# Side-chain requirements of a minibinder against a DUF3224 protein

The starting design was an 88-residue minibinder against a DUF3224 domain-containing protein from a Rhodothermales bacterium. All structures and binding outcomes described here were computed rather than measured.

Target sequence: MSIRALCPFDITEWNETPYGESEGGPRLARTVVRKLFRGDLDGESSAEVLMCQADADNLSAGAGYVASEQVEGSLHGRRGSFVMQHGALAGPSMEPTTFGQIVPGSGTRELQGISGTVEIERTPDGAHILTLDYSLE

Starting design: MKRRYADLGYETKDGKRAIFVWLSEEGKVNIEYVDVKTGAVLPLRSVKLDEPLDLDNEEELIEKAKEILEKYGEKDVELELLVKYVKE

Computed backbone of the complex, before any changes:
Amino acid sequence: MSIRALCPFDITEWNETPYGESEGGPRLARTVVRKLFRGDLDGESSAEVLMCQADADNLSAGAGYVASEQVEGSLHGRRGSFVMQHGALAGPSMEPTTFGQIVPGSGTRELQGISGTVEIERTPDGAHILTLDYSLE
Amino acid sequence: MKRRYADLGYETKDGKRAIFVWLSEEGKVNIEYVDVKTGAVLPLRSVKLDEPLDLDNEEELIEKAKEILEKYGEKDVELELLVKYVKE
């Protein structure tokens, strides 16, 4: 049985370093993203992100990212850290595909044994929300 | 809560995508793609402007964001200011 956490967040840093681009082709970047969480998680994170914009001249041509993100803080009152890995793919004519999981064994302190799924979304009014469905073993 | 950017949004005419543009006072511009049906969010790219921005000047923010979006292939862009934050 999993426990659900709803964790609104702000992105406090987006430090992007392009490493590949060709005219009319994909643009690749490495990005460090930092976040500040509220709600069921009181904490912060740093994510290493690999990003692809499928056509550097056309924002709507498709995109993808993968991220490895370390979270530190208090989750439902339990202090510690954990790592989550997540990503998304979107094409111009298809629904996006997403994935996200807490890396098993990455939990520390009161979060030792944490595992579960990770979803990241942005609501129509612009809010970013992390949803965790997790277990502690 | 204080943030150091303004956040603008635009939903495509077909209602399937939302594009969010956030602009910092230092001229940093970050762009995200959101699937309207699922809420899934993808970072697209960052752009650095040559000049700082006045976050209290909504017309300037919309104009700059529109220029960037049109440069990268968006058409008929109609942005609205969603959130404005004060630098800490």

The binder met the target mainly through its strands. Along strand 4, binder L42 lay against target residues 63–65 and 88–90, while binder P43 touched target W14, M51 and Y65. On one flank, binder D7 and E32 formed salt bridges with target R122. On the other, binder I31, L44, R45 and Y72 gathered around L59 in a target loop. Each variant carried one replacement in the binder and was compared with the incumbent, the best design up to that point.

## Strand 4 and the preceding loop

T38I replaced a loop threonine that only grazed target P96 and E121. Predicted binding fell sharply. The variant could not be placed on the target with confidence, so no contacts explain the loss, although the loop may depend on a small polar residue for its shape.

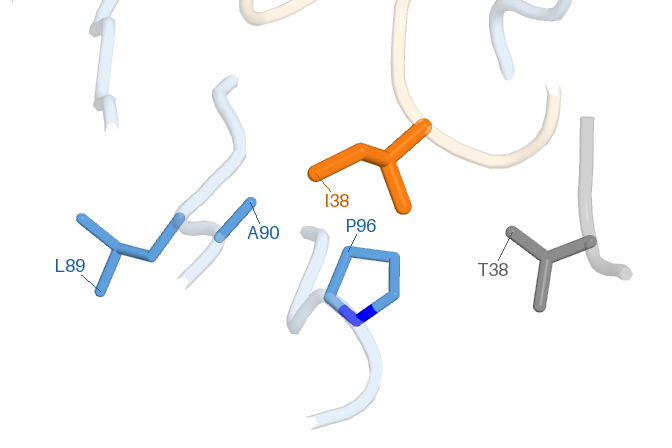
T38I laid onto the earlier design's pose, with the old side chain gray, the new one orange and target L89, A90 and P96 blue. Here and below, any dashes link polar atoms that lie close in one sampled model; the text follows the consensus of the predictions, so the two can differ.

L44S replaced a strand 4 leucine that rested against target L59. This was expected to lower affinity greatly. The serine touched target W14 and made a backbone hydrogen bond to target Q53, but these apparently could not compensate for the lost hydrophobic contact with L59.

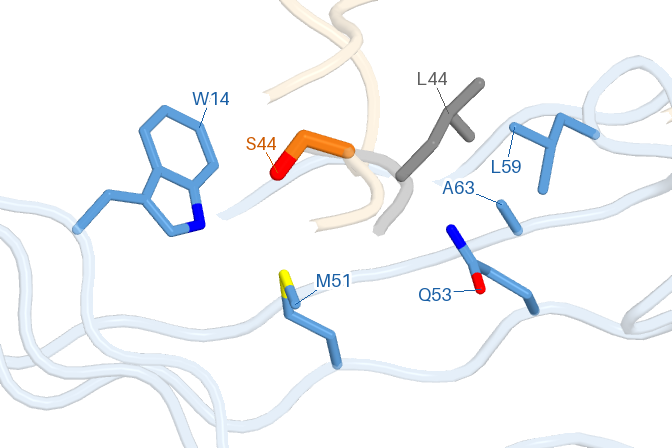
L44S with target W14, M51, Q53, L59 and A63.

P43W put tryptophan in place of the proline that met target W14, M51 and Y65. If this replacement were made, binding would probably be compromised. The indole lay against target Q53, L59 and A63 instead, and binder L42 lost contact with target A63 and G64. The ring was probably too large for the proline's site.

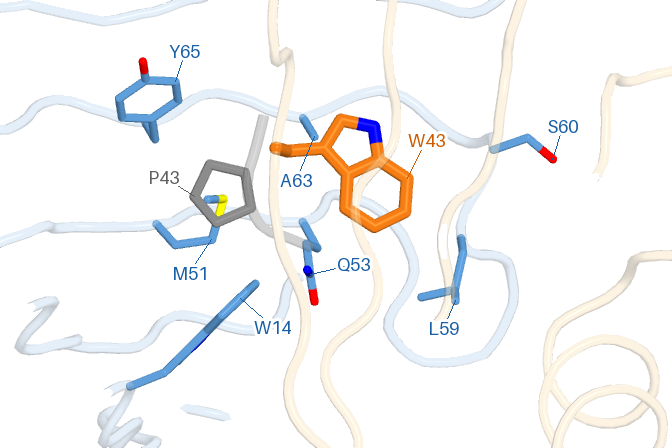
P43W with target W14, M51, Q53, L59, A63 and Y65.

L42K introduced a charge where leucine had covered target A63, G64, Y65, A88, L89 and A90. All told, the variant was predicted to bind far more weakly. Lysine retained only the contacts with A63 and A90, and burying its amino group on this largely nonpolar patch was probably costly.

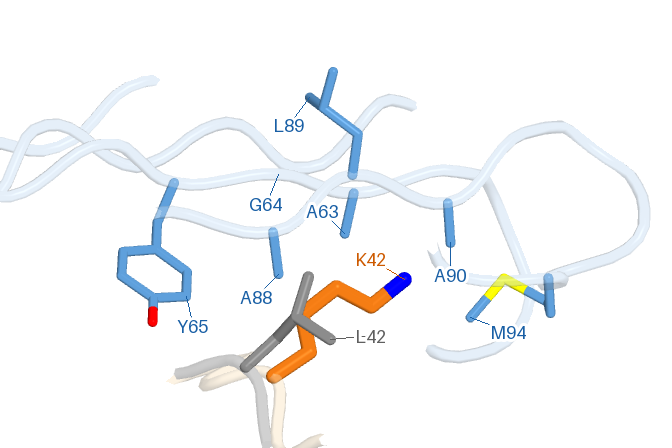
L42K with target A63, G64, Y65, A88, L89 and A90.

## Helix 1 and the surroundings of target L59

K71R altered a helix 1 lysine that lay just within reach of target D57. The variant probably bound about as strongly as the starting design, which remained the incumbent. Arginine found no lasting partner on the target, consistent with a peripheral position.

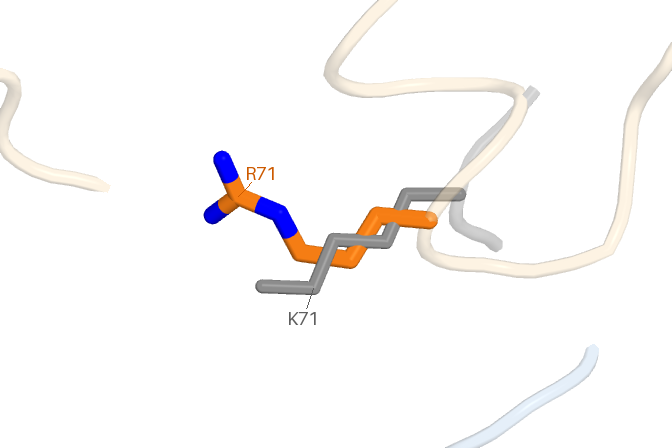
K71R, with no target residue near enough to be drawn.

Y33R replaced a strand 3 tyrosine that leaned on target A90. The replacement boosted predicted affinity, and this variant became the incumbent. Arginine formed hydrogen bonds to the backbone of target L59, S60 and A61, while binder R17 gained one to the backbone of target S60. A guanidinium group can donate to several carbonyls at once, which probably suited this loop better than an aromatic ring.

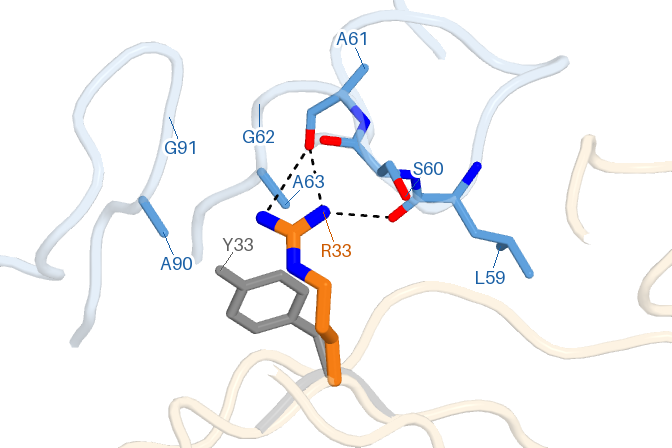
Y33R with target L59, S60, A61 and A90.

L61V, made with Y33R in place, shortened a helix 1 leucine that had no persistent contact with the target. Computed binding stayed put, and the replacement was not kept. Valine likewise made no lasting contact, and the helix apparently tolerated it.

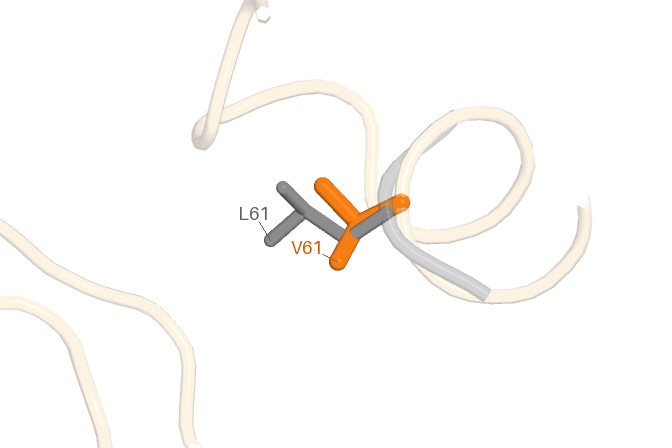
L61V, with no target residue close enough to appear.

R45Y replaced a strand 4 arginine that lay against target R27, despite their like charges, and hydrogen-bonded to target Q53 and the backbone of target A56. The change was expected to lower affinity substantially. Tyrosine touched target R27, Q53, A56 and L59 and kept the bond to A56. However, the bond to Q53 disappeared, as did the backbone bond between binder Y72 and target L59. Broader packing seemed a poor substitute for these polar links.

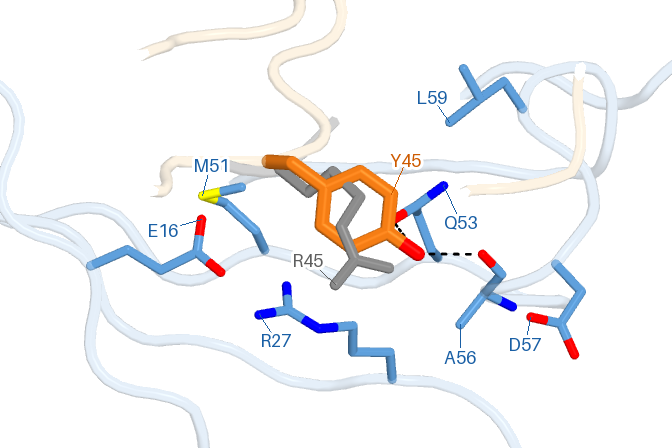
R45Y with target R27, Q53, A56 and L59.

## Charged contacts and the central patch

D7E lengthened the strand 1 aspartate that formed a salt bridge with target R122. Were it made, binding would probably be almost untouched, and the incumbent stood. Glutamate formed the same bridge, suggesting that the pairing could accommodate either length.

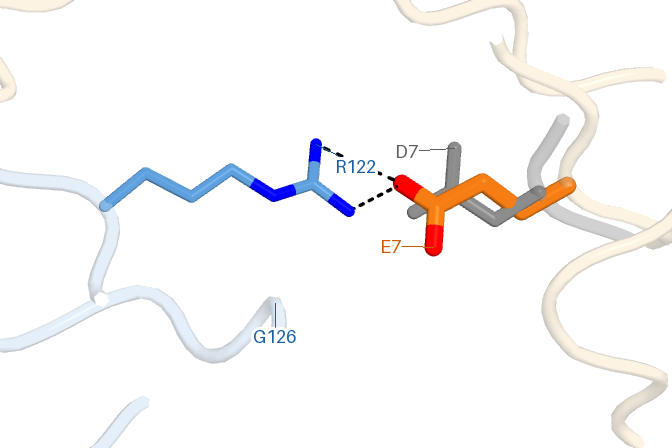
D7E with target R122 and G126.

R45E reversed the charge of the arginine that sat beside target R27 and bonded to target Q53 and A56. Overall, the variant bound far more weakly in the predictions. Glutamate still touched R27 but formed no salt bridge and neither hydrogen bond, and binder Y72 again lost its backbone bond to target L59. Together with R45Y, this suggested that arginine's reach and hydrogen bonding outweighed any repulsion from its neighbour.

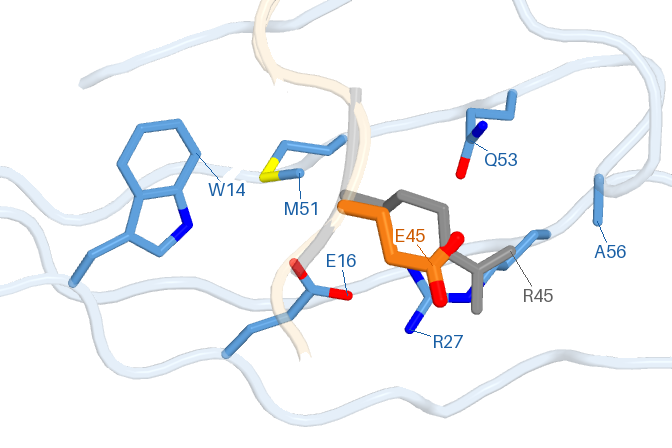
R45E with target R27, Q53 and A56.

L42I exchanged leucine for its isomer at a position that, in the incumbent, contacted target A63, G64, A88 and A90. The variant probably bound about as strongly and was not carried forward. Isoleucine preserved those contacts and added target L89. Set against L42K, this implied that hydrophobic character mattered more here than the pattern of branching.

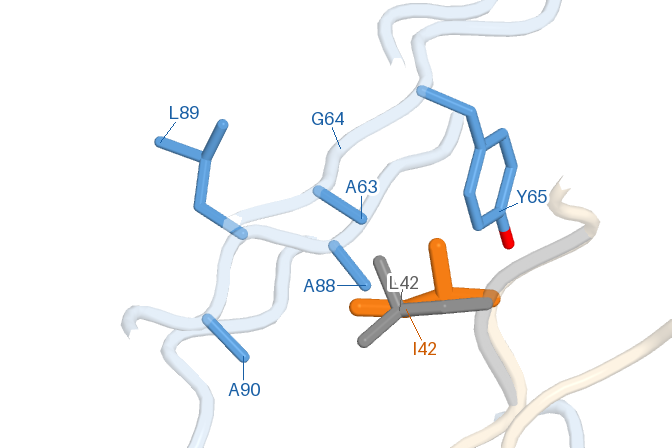
L42I with target A63, G64, A88, L89 and A90.

P43A removed the proline ring that nestled against target W14, M51 and Y65. The replacement severely compromised predicted affinity. Alanine reached none of these residues and merely brushed target A63. Since both a larger and a smaller residue had fared worse, proline probably supplied a close fit, perhaps along with a useful backbone constraint.

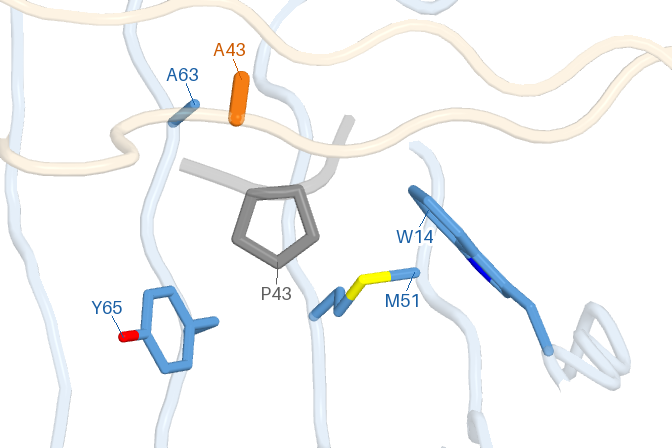
P43A with target W14, M51, A63 and Y65.

## The flanks of the interface

G9K added a long side chain to strand 1, where glycine had made no stable contact with the target. Predicted binding went up, and the design carrying both Y33R and G9K became the incumbent. Lysine donated a hydrogen bond to the backbone of target P124. Its length probably extended the interface to a loop that glycine could not reach.

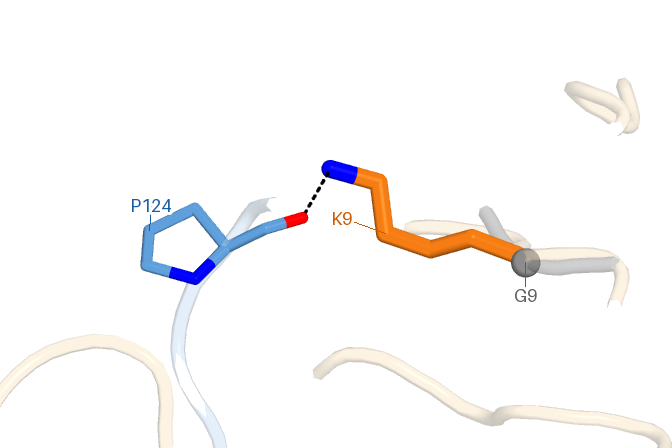
G9K with target P124.

Y72V replaced the helix 1 tyrosine that lay against target D57 and L59 and shared a backbone-to-backbone hydrogen bond with the latter. This was expected to lower affinity, so tyrosine was retained. Valine still touched L59 but lost the D57 contact and the hydrogen bond, and binder R45 lost its bond to target Q53. The shorter, branched side chain may have changed how the target loop sat against the binder.

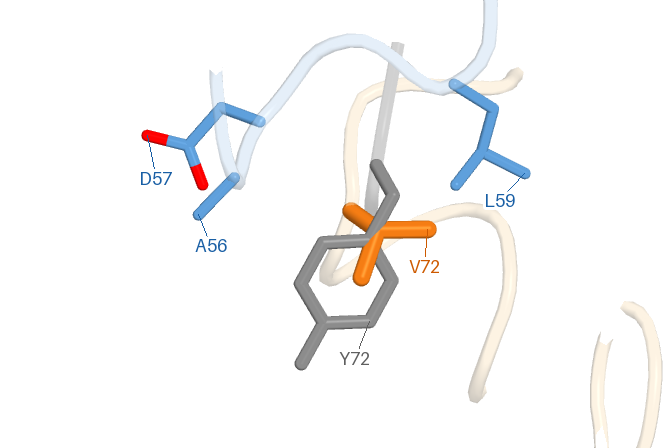
Y72V with target A56, D57 and L59.

F20W enlarged a strand 2 aromatic residue that rested on target R122 and G126. If it were made, binding would probably change little, and it was not adopted. Tryptophan kept both contacts and also reached target D125, but the extra surface apparently brought no net benefit.

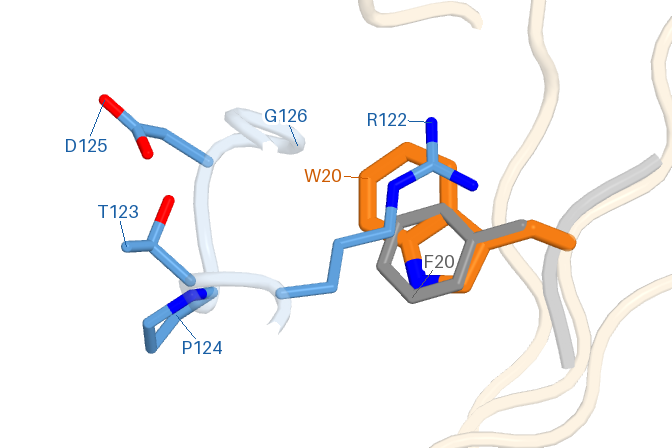
F20W with target R122, D125 and G126.

E74L replaced a loop glutamate that hydrogen-bonded to target S60. On balance, the variant was modelled to bind no differently, and the incumbent stood. Leucine only skimmed target L59 and S60, suggesting that the lost hydrogen bond had contributed little.

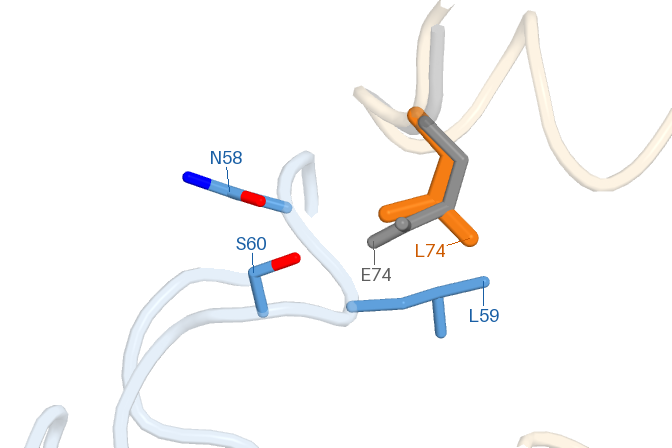
E74L with target N58, L59 and S60.

K71D reversed the charge of the helix lysine that grazed target D57. The variant probably bound about as well as the incumbent and was not kept. Aspartate made similarly marginal contact. With lysine, arginine and aspartate all tolerated, charge at this position seemed unimportant.

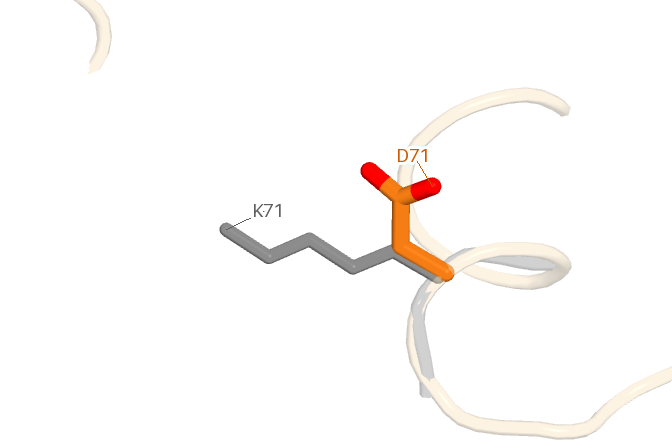
K71D, with no target residue within drawing distance.

N30Y placed an aromatic ring on strand 3, where asparagine had touched target W14. The replacement spared predicted affinity without improving it and was set aside. Tyrosine also lay against W14, while binder K28 lost its hydrogen bond to that residue's backbone, possibly offsetting any gain in packing.

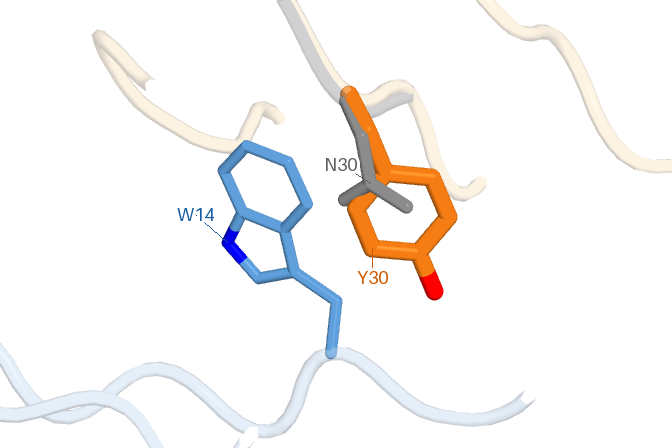
N30Y with target W14.

F20Y added a hydroxyl to the phenylalanine that contacted target R122 and G126. Computed binding held level, leaving the incumbent in place. Tyrosine made the same contacts, so the site appeared to accept all three aromatic residues about equally.

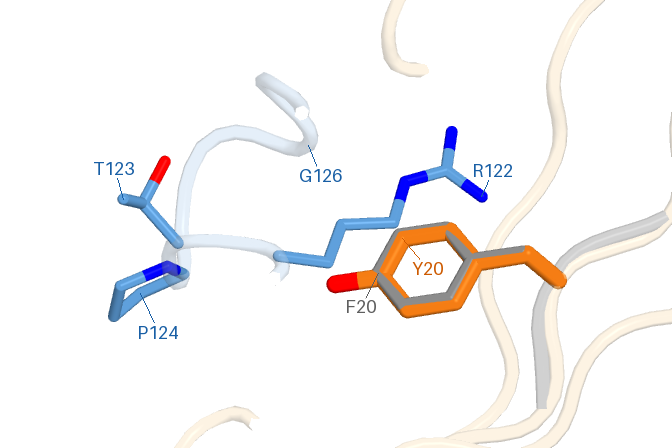
F20Y with target R122, T123, P124 and G126.

## The interface as a whole

The best design carried Y33R and G9K. It was predicted to bind far better than the starting design, and its interface was modelled with confidence.

Final design: MKRRYADLKYETKDGKRAIFVWLSEEGKVNIERVDVKTGAVLPLRSVKLDEPLDLDNEEELIEKAKEILEKYGEKDVELELLVKYVKE

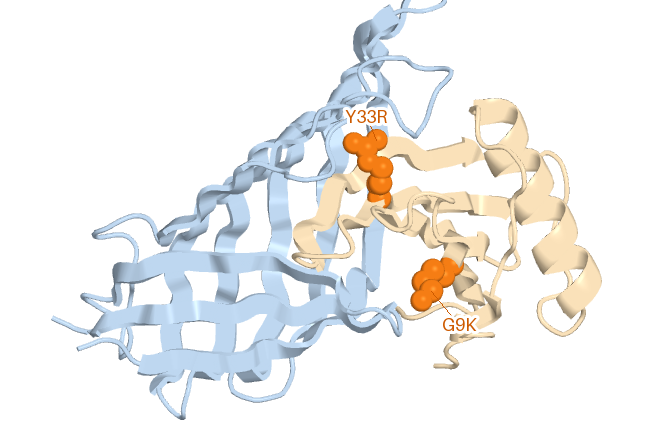
The final complex, with the target pale blue, the binder pale orange and the side chains introduced by Y33R and G9K as orange spheres.

The predictions favored a closely fitted strand 4 at the centre of the interface. Binder position 42 suited leucine or isoleucine over the target patch of A63, G64, A88 and A90. Binder position 43 suited proline against target W14, M51 and Y65, and position 44 suited leucine against target L59. Arginine was preferred at binder position 45, bonding to target Q53 and A56, as was tyrosine at position 72, beside target D57 and L59.

Around this centre, both predicted gains came from long, basic side chains that donated hydrogen bonds to the backbone of target loops: binder R33 to target L59 and A61, and binder K9 to target P124. Other binder positions were more permissive. Either acidic residue served at 7, each aromatic tried served at 20, and the replacements at 30, 61, 71 and 74 made little difference.

The predictions argued against giving the binder lysine at 42, a bulkier or smaller substitute for proline at 43, a small polar residue at 44, valine at 72 or isoleucine at 38. They also favored keeping binder R45 despite the like charge of target R27, since both replacements that removed this apparent conflict were modelled to bind far more weakly.